Nineteen would be a count of trials, so the title stays general.

Designing a minibinder for a Burkholderia phosphopantetheine attachment domain

The target is a phosphopantetheine attachment domain protein from Burkholderia, possibly one domain of a longer chain. All structures and binding effects described here are computed, and none are measured.

Target sequence: MTATPTTSGLTRARFLADVASAARVDVSALSDGLAPFEAGLDSLRLLVLIDGWRKVGVELGFGELAERRTLGDWWALIEARGRGGA

Starting binder: SNPGGKIIVRVKDDYRIVFKRQDDFVDEKGRPLYLATSENFDPKTKEFVPNEEEKIRMTEERALELANQLIDFLQ

Folding the sequences together gives this model.
């Protein structure tokens, strides 16, 4: 049954790689405390991320991510959004 | 040319995102894609100028969806 595992389309490694690419930083510079907008991400690049993640089954809103300051908070949202019971 | 299909979202006084219909690129159903770009205000020319390198093509439906999300957040 594949009805609930929406986060299976987006691993943490891929999430980090996507954010690093969008913010134009090395993935090794990322941490849960990093604020993507402070690290170089802008609104257009966030739309790129949202659109790409939607294509792998993770539905996120611009405001939902933009109101969360850090990568840790972004990943927590992604886990909660795709989680059937985790 | 592309006489319609332009959505402008003012993110800041000097920064906006523009979704513009591009008839030269089509989706799998043959419908024109939209190009999303950011633009910065140039005080010398008093015009918004597209930023050079980041252009994202998407369906019309997706462009409307993302534009609406931006507008909702900014209100």
């Amino acid at each position: 049954m594949t009805a609930t595992p929406t986060t299976s389309g987006l691993t943490r490694a891929r999430f980090l790689a996507d954010v690093a690419s969008a913010a134009r930083v090395d993935v090794s510079a990322l941490s849960d405390g990093l604020a993507p907008f402070e690290a170089g991400l802008d609104s257009l690049r966030l739309l790129v991320l949202i659109d790409g993640w939607r294509k792998v089954g993770v539905e996120l809103g611009f405001g939902e991510l933009a109101e969360r300051r850090t990568l840790g908070d972004w990943w927590a949202l992604i886990e909660a959004r795709g989680r059937g019971g985790a | 040319s592309n006489p319609g299909g332009k959505i402008i979202v003012r993110v800041k006084d000097d920064y906006r995102i523009v979704f513009k219909r591009q008839d030269d690129f089509v989706d799998e159903k043959g419908r024109p894609l939209y190009l999303a770009t950011s633009e910065n205000f140039d005080p010398k020319t008093k015009e918004f100028v597209p930023n050079e390198e980041e252009k994202i093509r998407m369906t019309e439906e997706r462009a409307l969806e993302l534009a609406n999300q931006l507008i909702d957040f900014l209100q």

The target's site is mostly helical. Its hydrophobic residues include L44, L47, V48 and F62, bordered by the charged R24, D42, R45, D51, R54 and E59. Each candidate makes replacements in the incumbent, the best binder so far.

Problem. Binder loop residue E54 rests against target R45 and forms a salt bridge with it. What happens to predicted affinity when E54D is introduced?

Solution. Predicted affinity rises, and E54D enters the incumbent. D54 pairs with target R24 and R45 and contacts L44, while binder I56 gains target L47. The shorter acid may fit between the arginines well enough to offset the nearby negative charge of target D42.

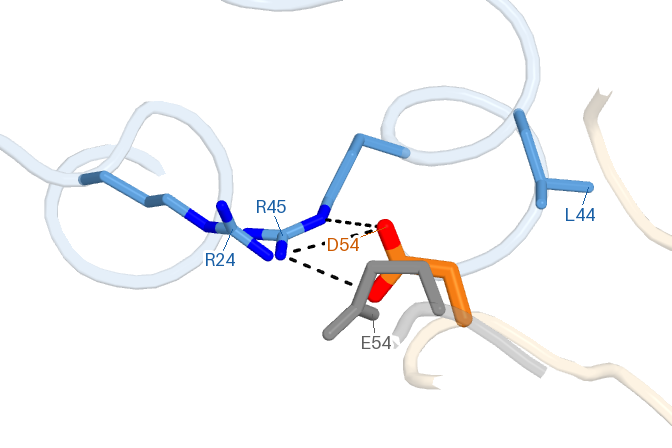
E54D with target R24, L44 and R45, showing the old side chain in gray, the new in orange and the target's residues in blue. Dashes in these pictures mark polar contacts in a single prediction; the description keeps to bonds found in a majority of the models.

Problem. Binder R16 in strand 2 and K55 in a loop have no stable target contacts. True or false: R16L/K55G would boost predicted affinity.

Solution. False; it drops sharply. L16 lies against target S43, L44, L47 and F62 in a shifted pose, and binder Y15 loses target D42 and L44. The new hydrophobic side chain may draw the binder out of position, though neither replacement is tested alone.

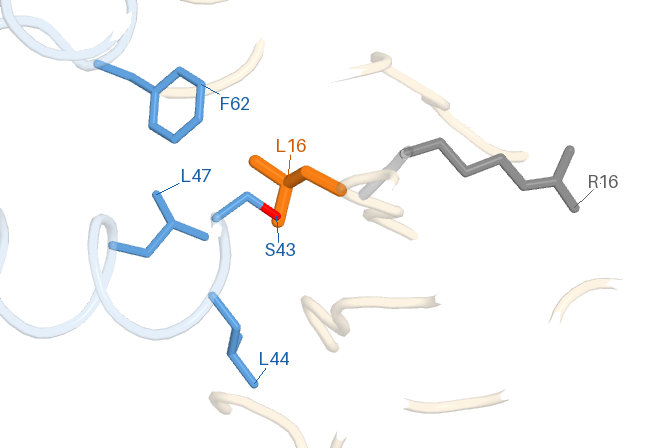
R16L with target S43, L44, L47 and F62, the old binder overlaid on the new pose.

Problem. Binder Y15, in strand 2, lies against target D42 and hydrogen bonds to the backbone of target L44. Does Y15L reduce predicted binding?

Solution. Yes, greatly, and the binder can no longer be placed reliably. Leucine lacks both the ring and the hydroxyl, which probably help fix this strand against the target.

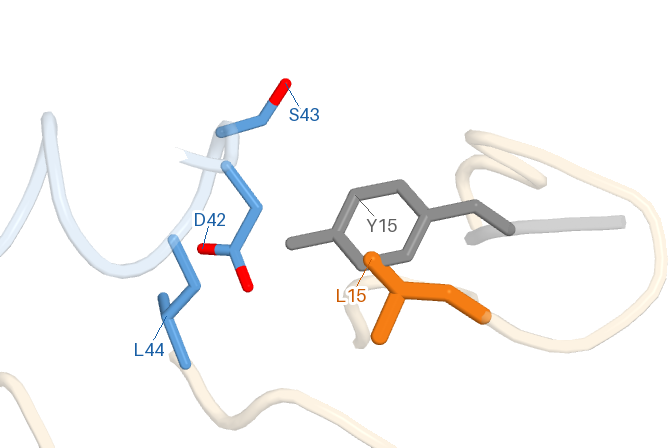
Y15L with target D42, S43 and L44.

Problem. In binder strand 3, Y34 has no lasting target contact and A36 grazes target L44. What happens to binding in the Y34W/A36V candidate?

Solution. It is predicted to go up, and both replacements are kept. V36 settles against target L44, while W34 still has no steady partner. Valine plausibly fills a hydrophobic gap, but an indirect contribution from W34 remains possible.

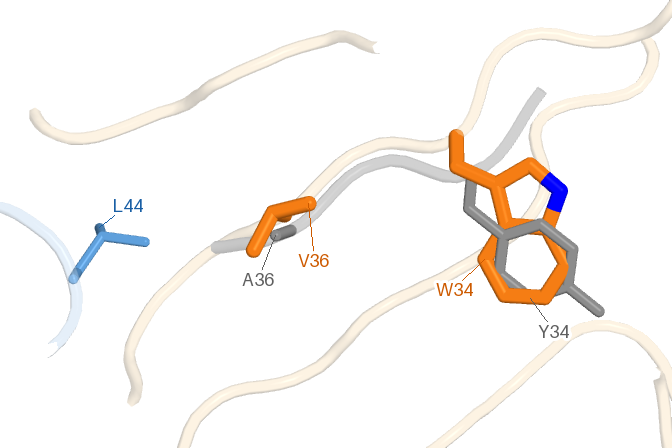
Y34W/A36V with target L44.

Problem. Binder R16 has no stable target contact, and Q69, in the binder's helix, hydrogen bonds to the backbone of target F62. If the budget covers only predicted improvements, does R16L/Q69E qualify?

Solution. It doesn't; modelled binding falls steeply. E69 keeps the hydrogen bond and L16 gains no steady contact, so the contacts leave this loss unexplained.

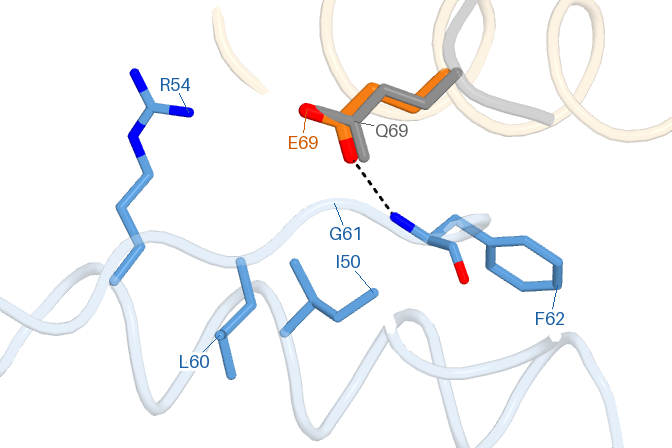
Q69E with target I50, R54 and F62.

Problem. Binder D54 pairs with target R24 and R45, and binder Q69 bonds to the target's F62 backbone. What happens to predicted affinity with D54F/Q69I?

Solution. It falls a long way, and no dependable pose emerges. Neither hydrophobic side chain can make the former polar bonds, so either could be responsible.

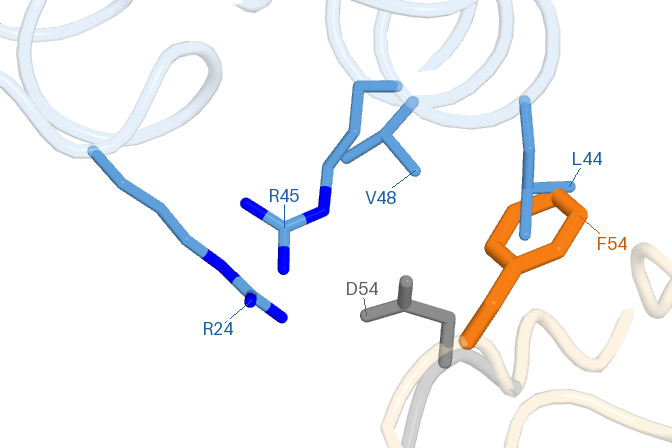
D54F overlaid on the earlier pose, with target R24, L44, R45 and V48.

Problem. Binder Y15 touches target D42 and bonds to the L44 backbone. True or false: Y15R would boost predicted affinity.

Solution. False; it goes down. R15 forms a salt bridge with target D42 but loses the backbone bond. Complementary charge apparently cannot repay the loss of tyrosine's fit.

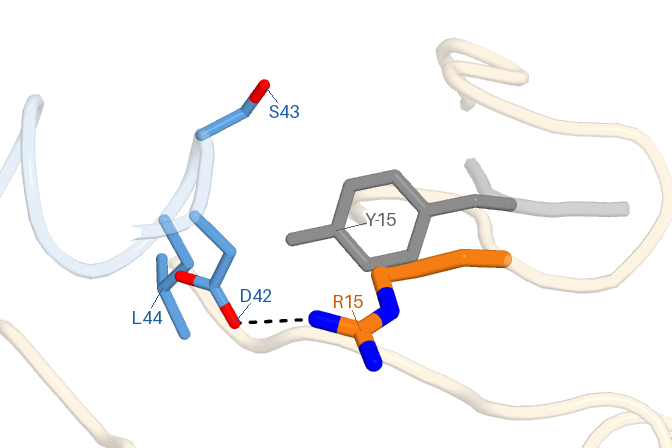
Y15R with target D42, S43 and L44.

Problem. Binder loop residue E53 pairs with target R24, while R62 in the binder's helix pairs with target D51 and leans on R54. Does E53Q/R62K reduce predicted binding?

Solution. Yes, severely, leaving the pose uncertain. Glutamine removes a charge, and lysine offers shorter reach and fewer hydrogen bonds than arginine. Either change could weaken a salt bridge.

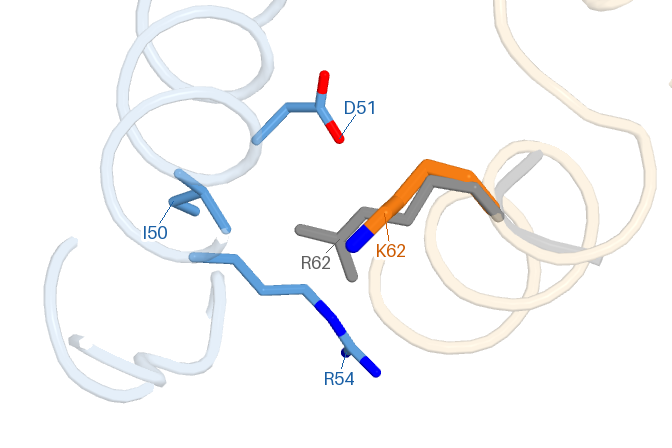
R62K overlaid on the earlier pose, with target I50, D51 and R54.

Problem. The incumbent's Y15 still meets target D42 and the L44 backbone. What happens to binding in the Y15E candidate?

Solution. It is expected to go down. E15 puts a negative charge beside target D42, and binder I17 loses target L47. Repulsion may contribute, but since leucine and arginine also fare poorly, the missing tyrosine is the likelier common cause.

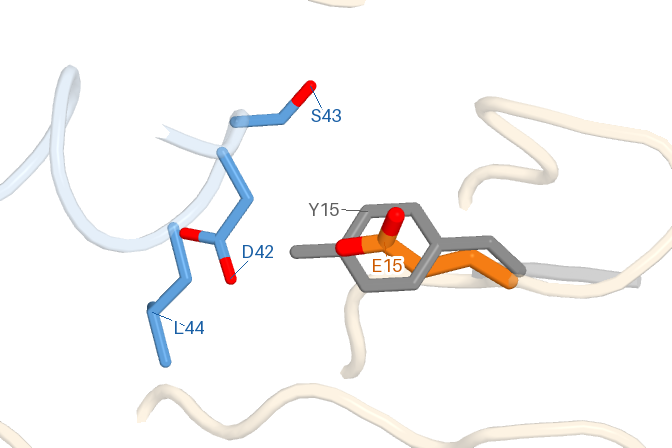
Y15E with target D42, S43 and L44.

Problem. Binder I17, in strand 2, sits against target S43, L44 and L47, while binder K55 has no stable target contact. Does I17V/K55G earn a place in a budget reserved for predicted gains?

Solution. It does; computed binding goes up, and both replacements join the incumbent. V17 only brushes those three residues, G55 has no steady partner, and binder I56 loses target L44. The contacts do not explain the gain, although reduced crowding or a more flexible loop might.

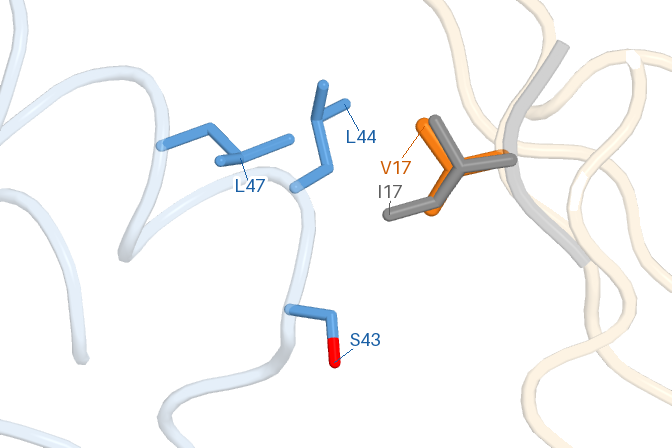
I17V with target S43, L44 and L47.

Problem. Binder E53 pairs with target R24, and F73, near the end of the binder's helix, covers target F62, G63 and A66. What happens to predicted affinity with E53V/F73V?

Solution. It plunges, with no trustworthy pose. Losing the salt bridge, the broad aromatic contact or both could account for this.

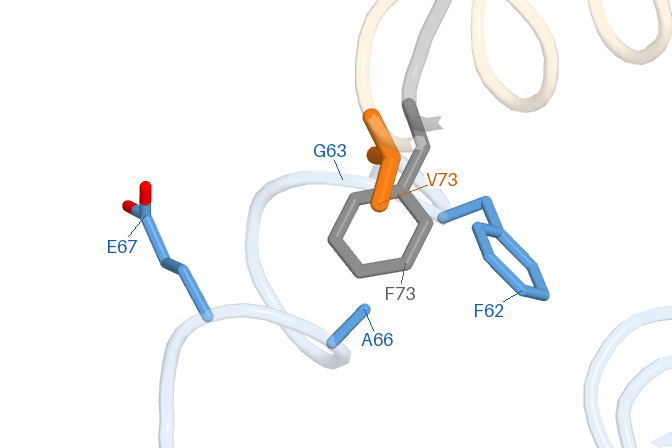
F73V with target F62, G63, A66 and E67.

Problem. Binder F73 spans target F62, G63 and A66. True or false: F73L alone would boost predicted affinity.

Solution. False; it drops heavily, and placement becomes unreliable. Hydrophobicity alone seems insufficient. Target G63 has no side chain, leaving a surface that probably suits a flat ring better than branched leucine.

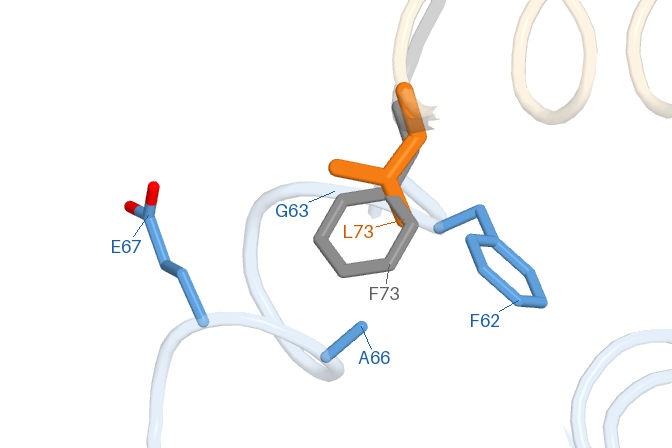
F73L overlaid on the earlier pose, with target F62, G63 and A66.

Problem. F73Q puts an amide where the binder's ring meets target F62, G63 and A66. Does it reduce predicted binding?

Solution. Yes, by a wide margin, again without a dependable pose. Glutamine is polar and flexible, and its result supports the inference that this patch favors a ring.

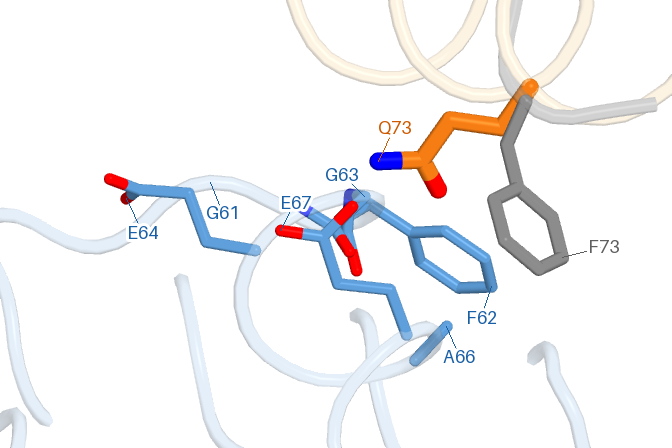
F73Q overlaid on the earlier pose, with target F62, G63 and A66.

Problem. In the binder's helix, L66 contacts target L47 and Q69 bonds to the target's F62 backbone. What happens to binding in the L66R/Q69R candidate?

Solution. It is predicted to fall sharply, and the pose is unresolved. Charge against target L47 or repulsion from target R54 could be responsible, but the two replacements cannot be separated.

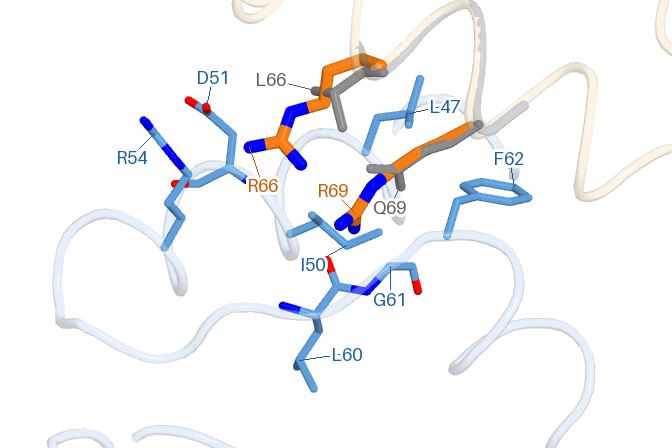
L66R/Q69R overlaid on the earlier pose, with target L47, D51, R54 and F62.

Problem. Binder F19, in strand 2, rests on target L47, and binder E53 pairs with target R24. With funds only for predicted improvements, does F19D/E53Q qualify?

Solution. It doesn't; modelled binding is far weaker, with no reliable placement. Aspartate is a poor partner for leucine, and glutamine cannot form the salt bridge, so both may contribute.

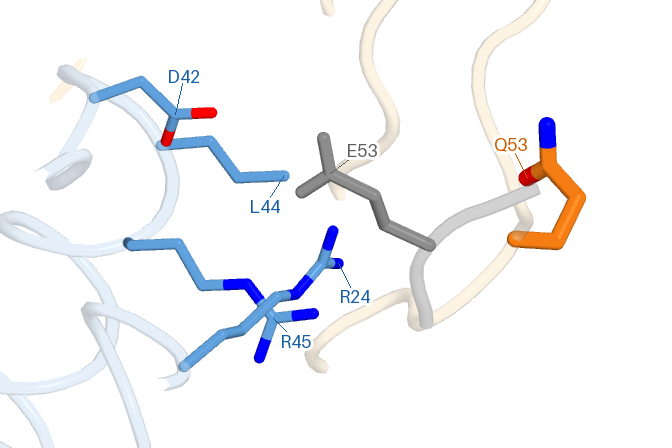
E53Q overlaid on the earlier pose, with target R24, D42, L44 and R45.

Problem. Binder M58, in strand 5, grazes target D51, while binder Q69 bonds to the target's F62 backbone. What happens to predicted affinity with M58Y/Q69W?

Solution. It falls steeply. W69 lies against target I50, D51 and R54, and Y58 brushes target V48. The pose moves, and binder Y15, F19 and V36 lose their packing. The added bulk may buy new contacts at the expense of more useful ones.

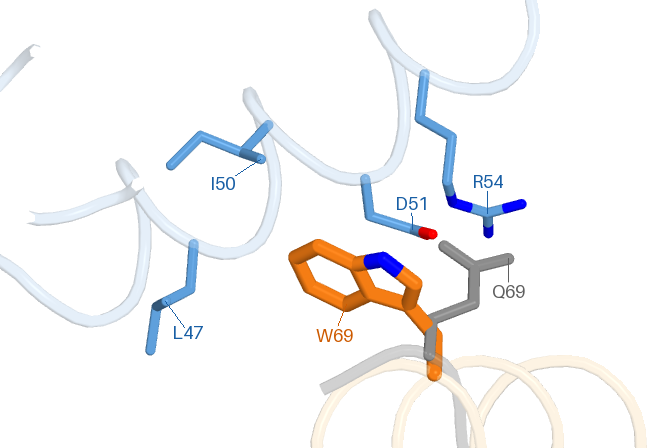
Q69W with target L47, I50, D51 and R54, the old binder overlaid on the new pose.

Problem. L70, in the binder's helix, sits against target F62. True or false: L70R would boost predicted affinity.

Solution. False; it declines greatly. R70 finds no stable partner, the binder shifts, and its Y15, F19 and S38 lose their packing against target D42, L47 and L44, respectively. A long charged side chain probably cannot occupy this hydrophobic position.

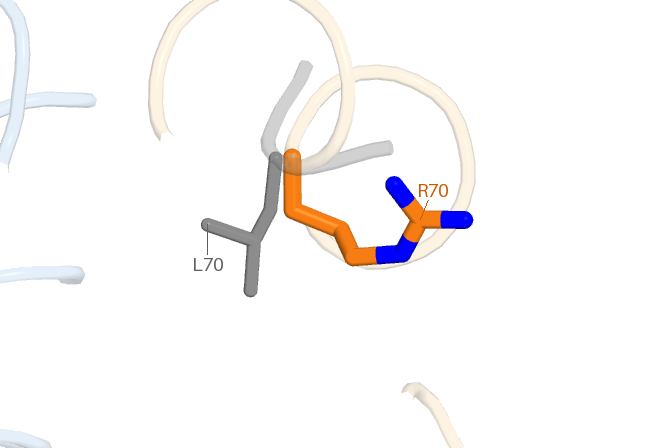
L70R, with the old binder overlaid on the new pose.

Problem. Binder Y15 engages target D42 and L44, and binder E53 pairs with target R24. Does Y15T/E53S reduce predicted binding?

Solution. Yes, drastically. T15 has no lasting target contact, and S53 merely skims target R45. Both seem too short to reach the former partners, and serine also lacks the charge.

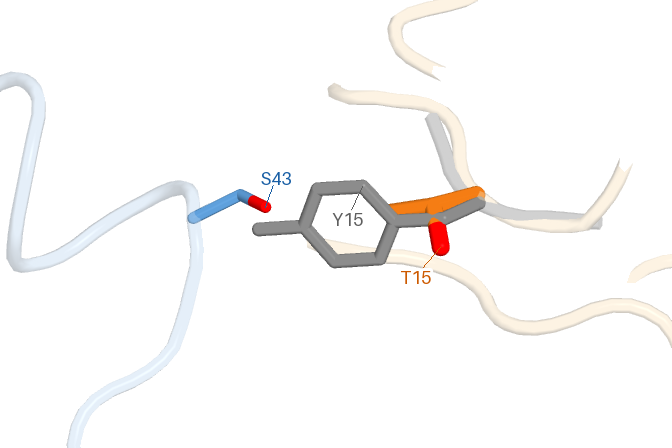
Y15T with target S43, the old binder overlaid on the new pose.

Problem. Binder T37, in strand 3, lightly touches target L44. What happens to binding in the T37R candidate?

Solution. It is predicted to go down, so the incumbent stands. R37 touches target L44 just as lightly, and the contacts offer no explanation.

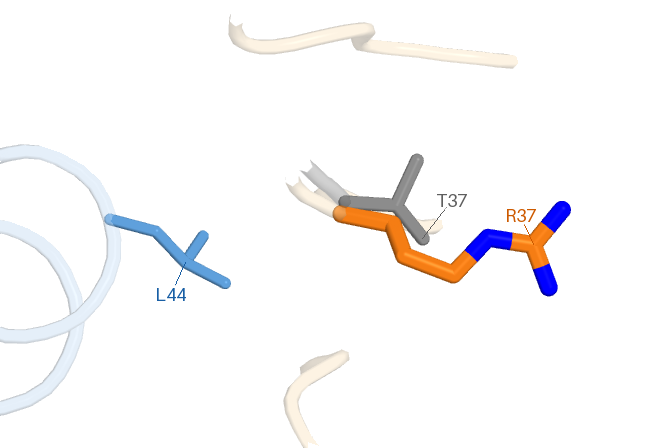
T37R with target L44.

The best design carries I17V/Y34W/A36V/E54D/K55G. Its modelled interface is confident, and it is predicted to bind far better than the starting binder.

Final binder: SNPGGKIIVRVKDDYRVVFKRQDDFVDEKGRPLWLVTSENFDPKTKEFVPNEEDGIRMTEERALELANQLIDFLQ

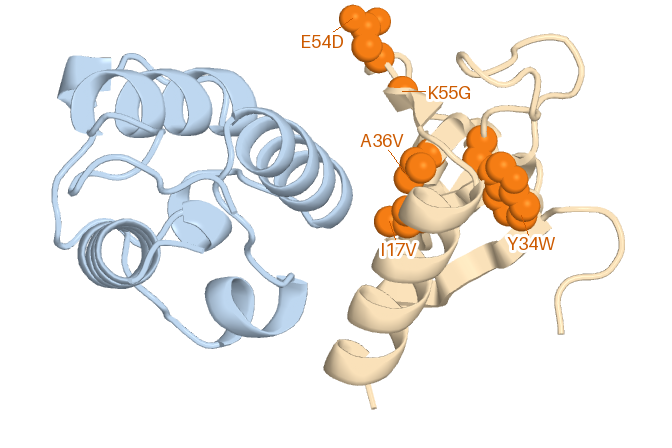
The final complex, with the target pale blue, the binder pale orange and side chains that differ from the start as orange spheres.

The predictions favor a hydrophobic center: binder V36 and the small S38 against target L44, F19 and L66 against target L47, I56 against target V48, and L70 against target F62. Single replacements give the clearest support for keeping binder L70, tyrosine at 15 with its backbone hydrogen bond, and phenylalanine at 73 over target F62, G63 and A66.

Around that center, they favor binder E53 facing target R24, R62 facing target D51 and E59, and Q69 at the target's F62 backbone, although these positions are changed only in paired replacements. Aspartate is favored over glutamate at binder position 54, even though its salt bridges are not among the final model's steady contacts. V17 with G55, and W34 with V36, are supported only as pairs. The predictions argue against removing the rings at 15 and 73, putting charge into the hydrophobic center, neutralizing the loop acids, or adding hydrophobic contacts that displace the established ones.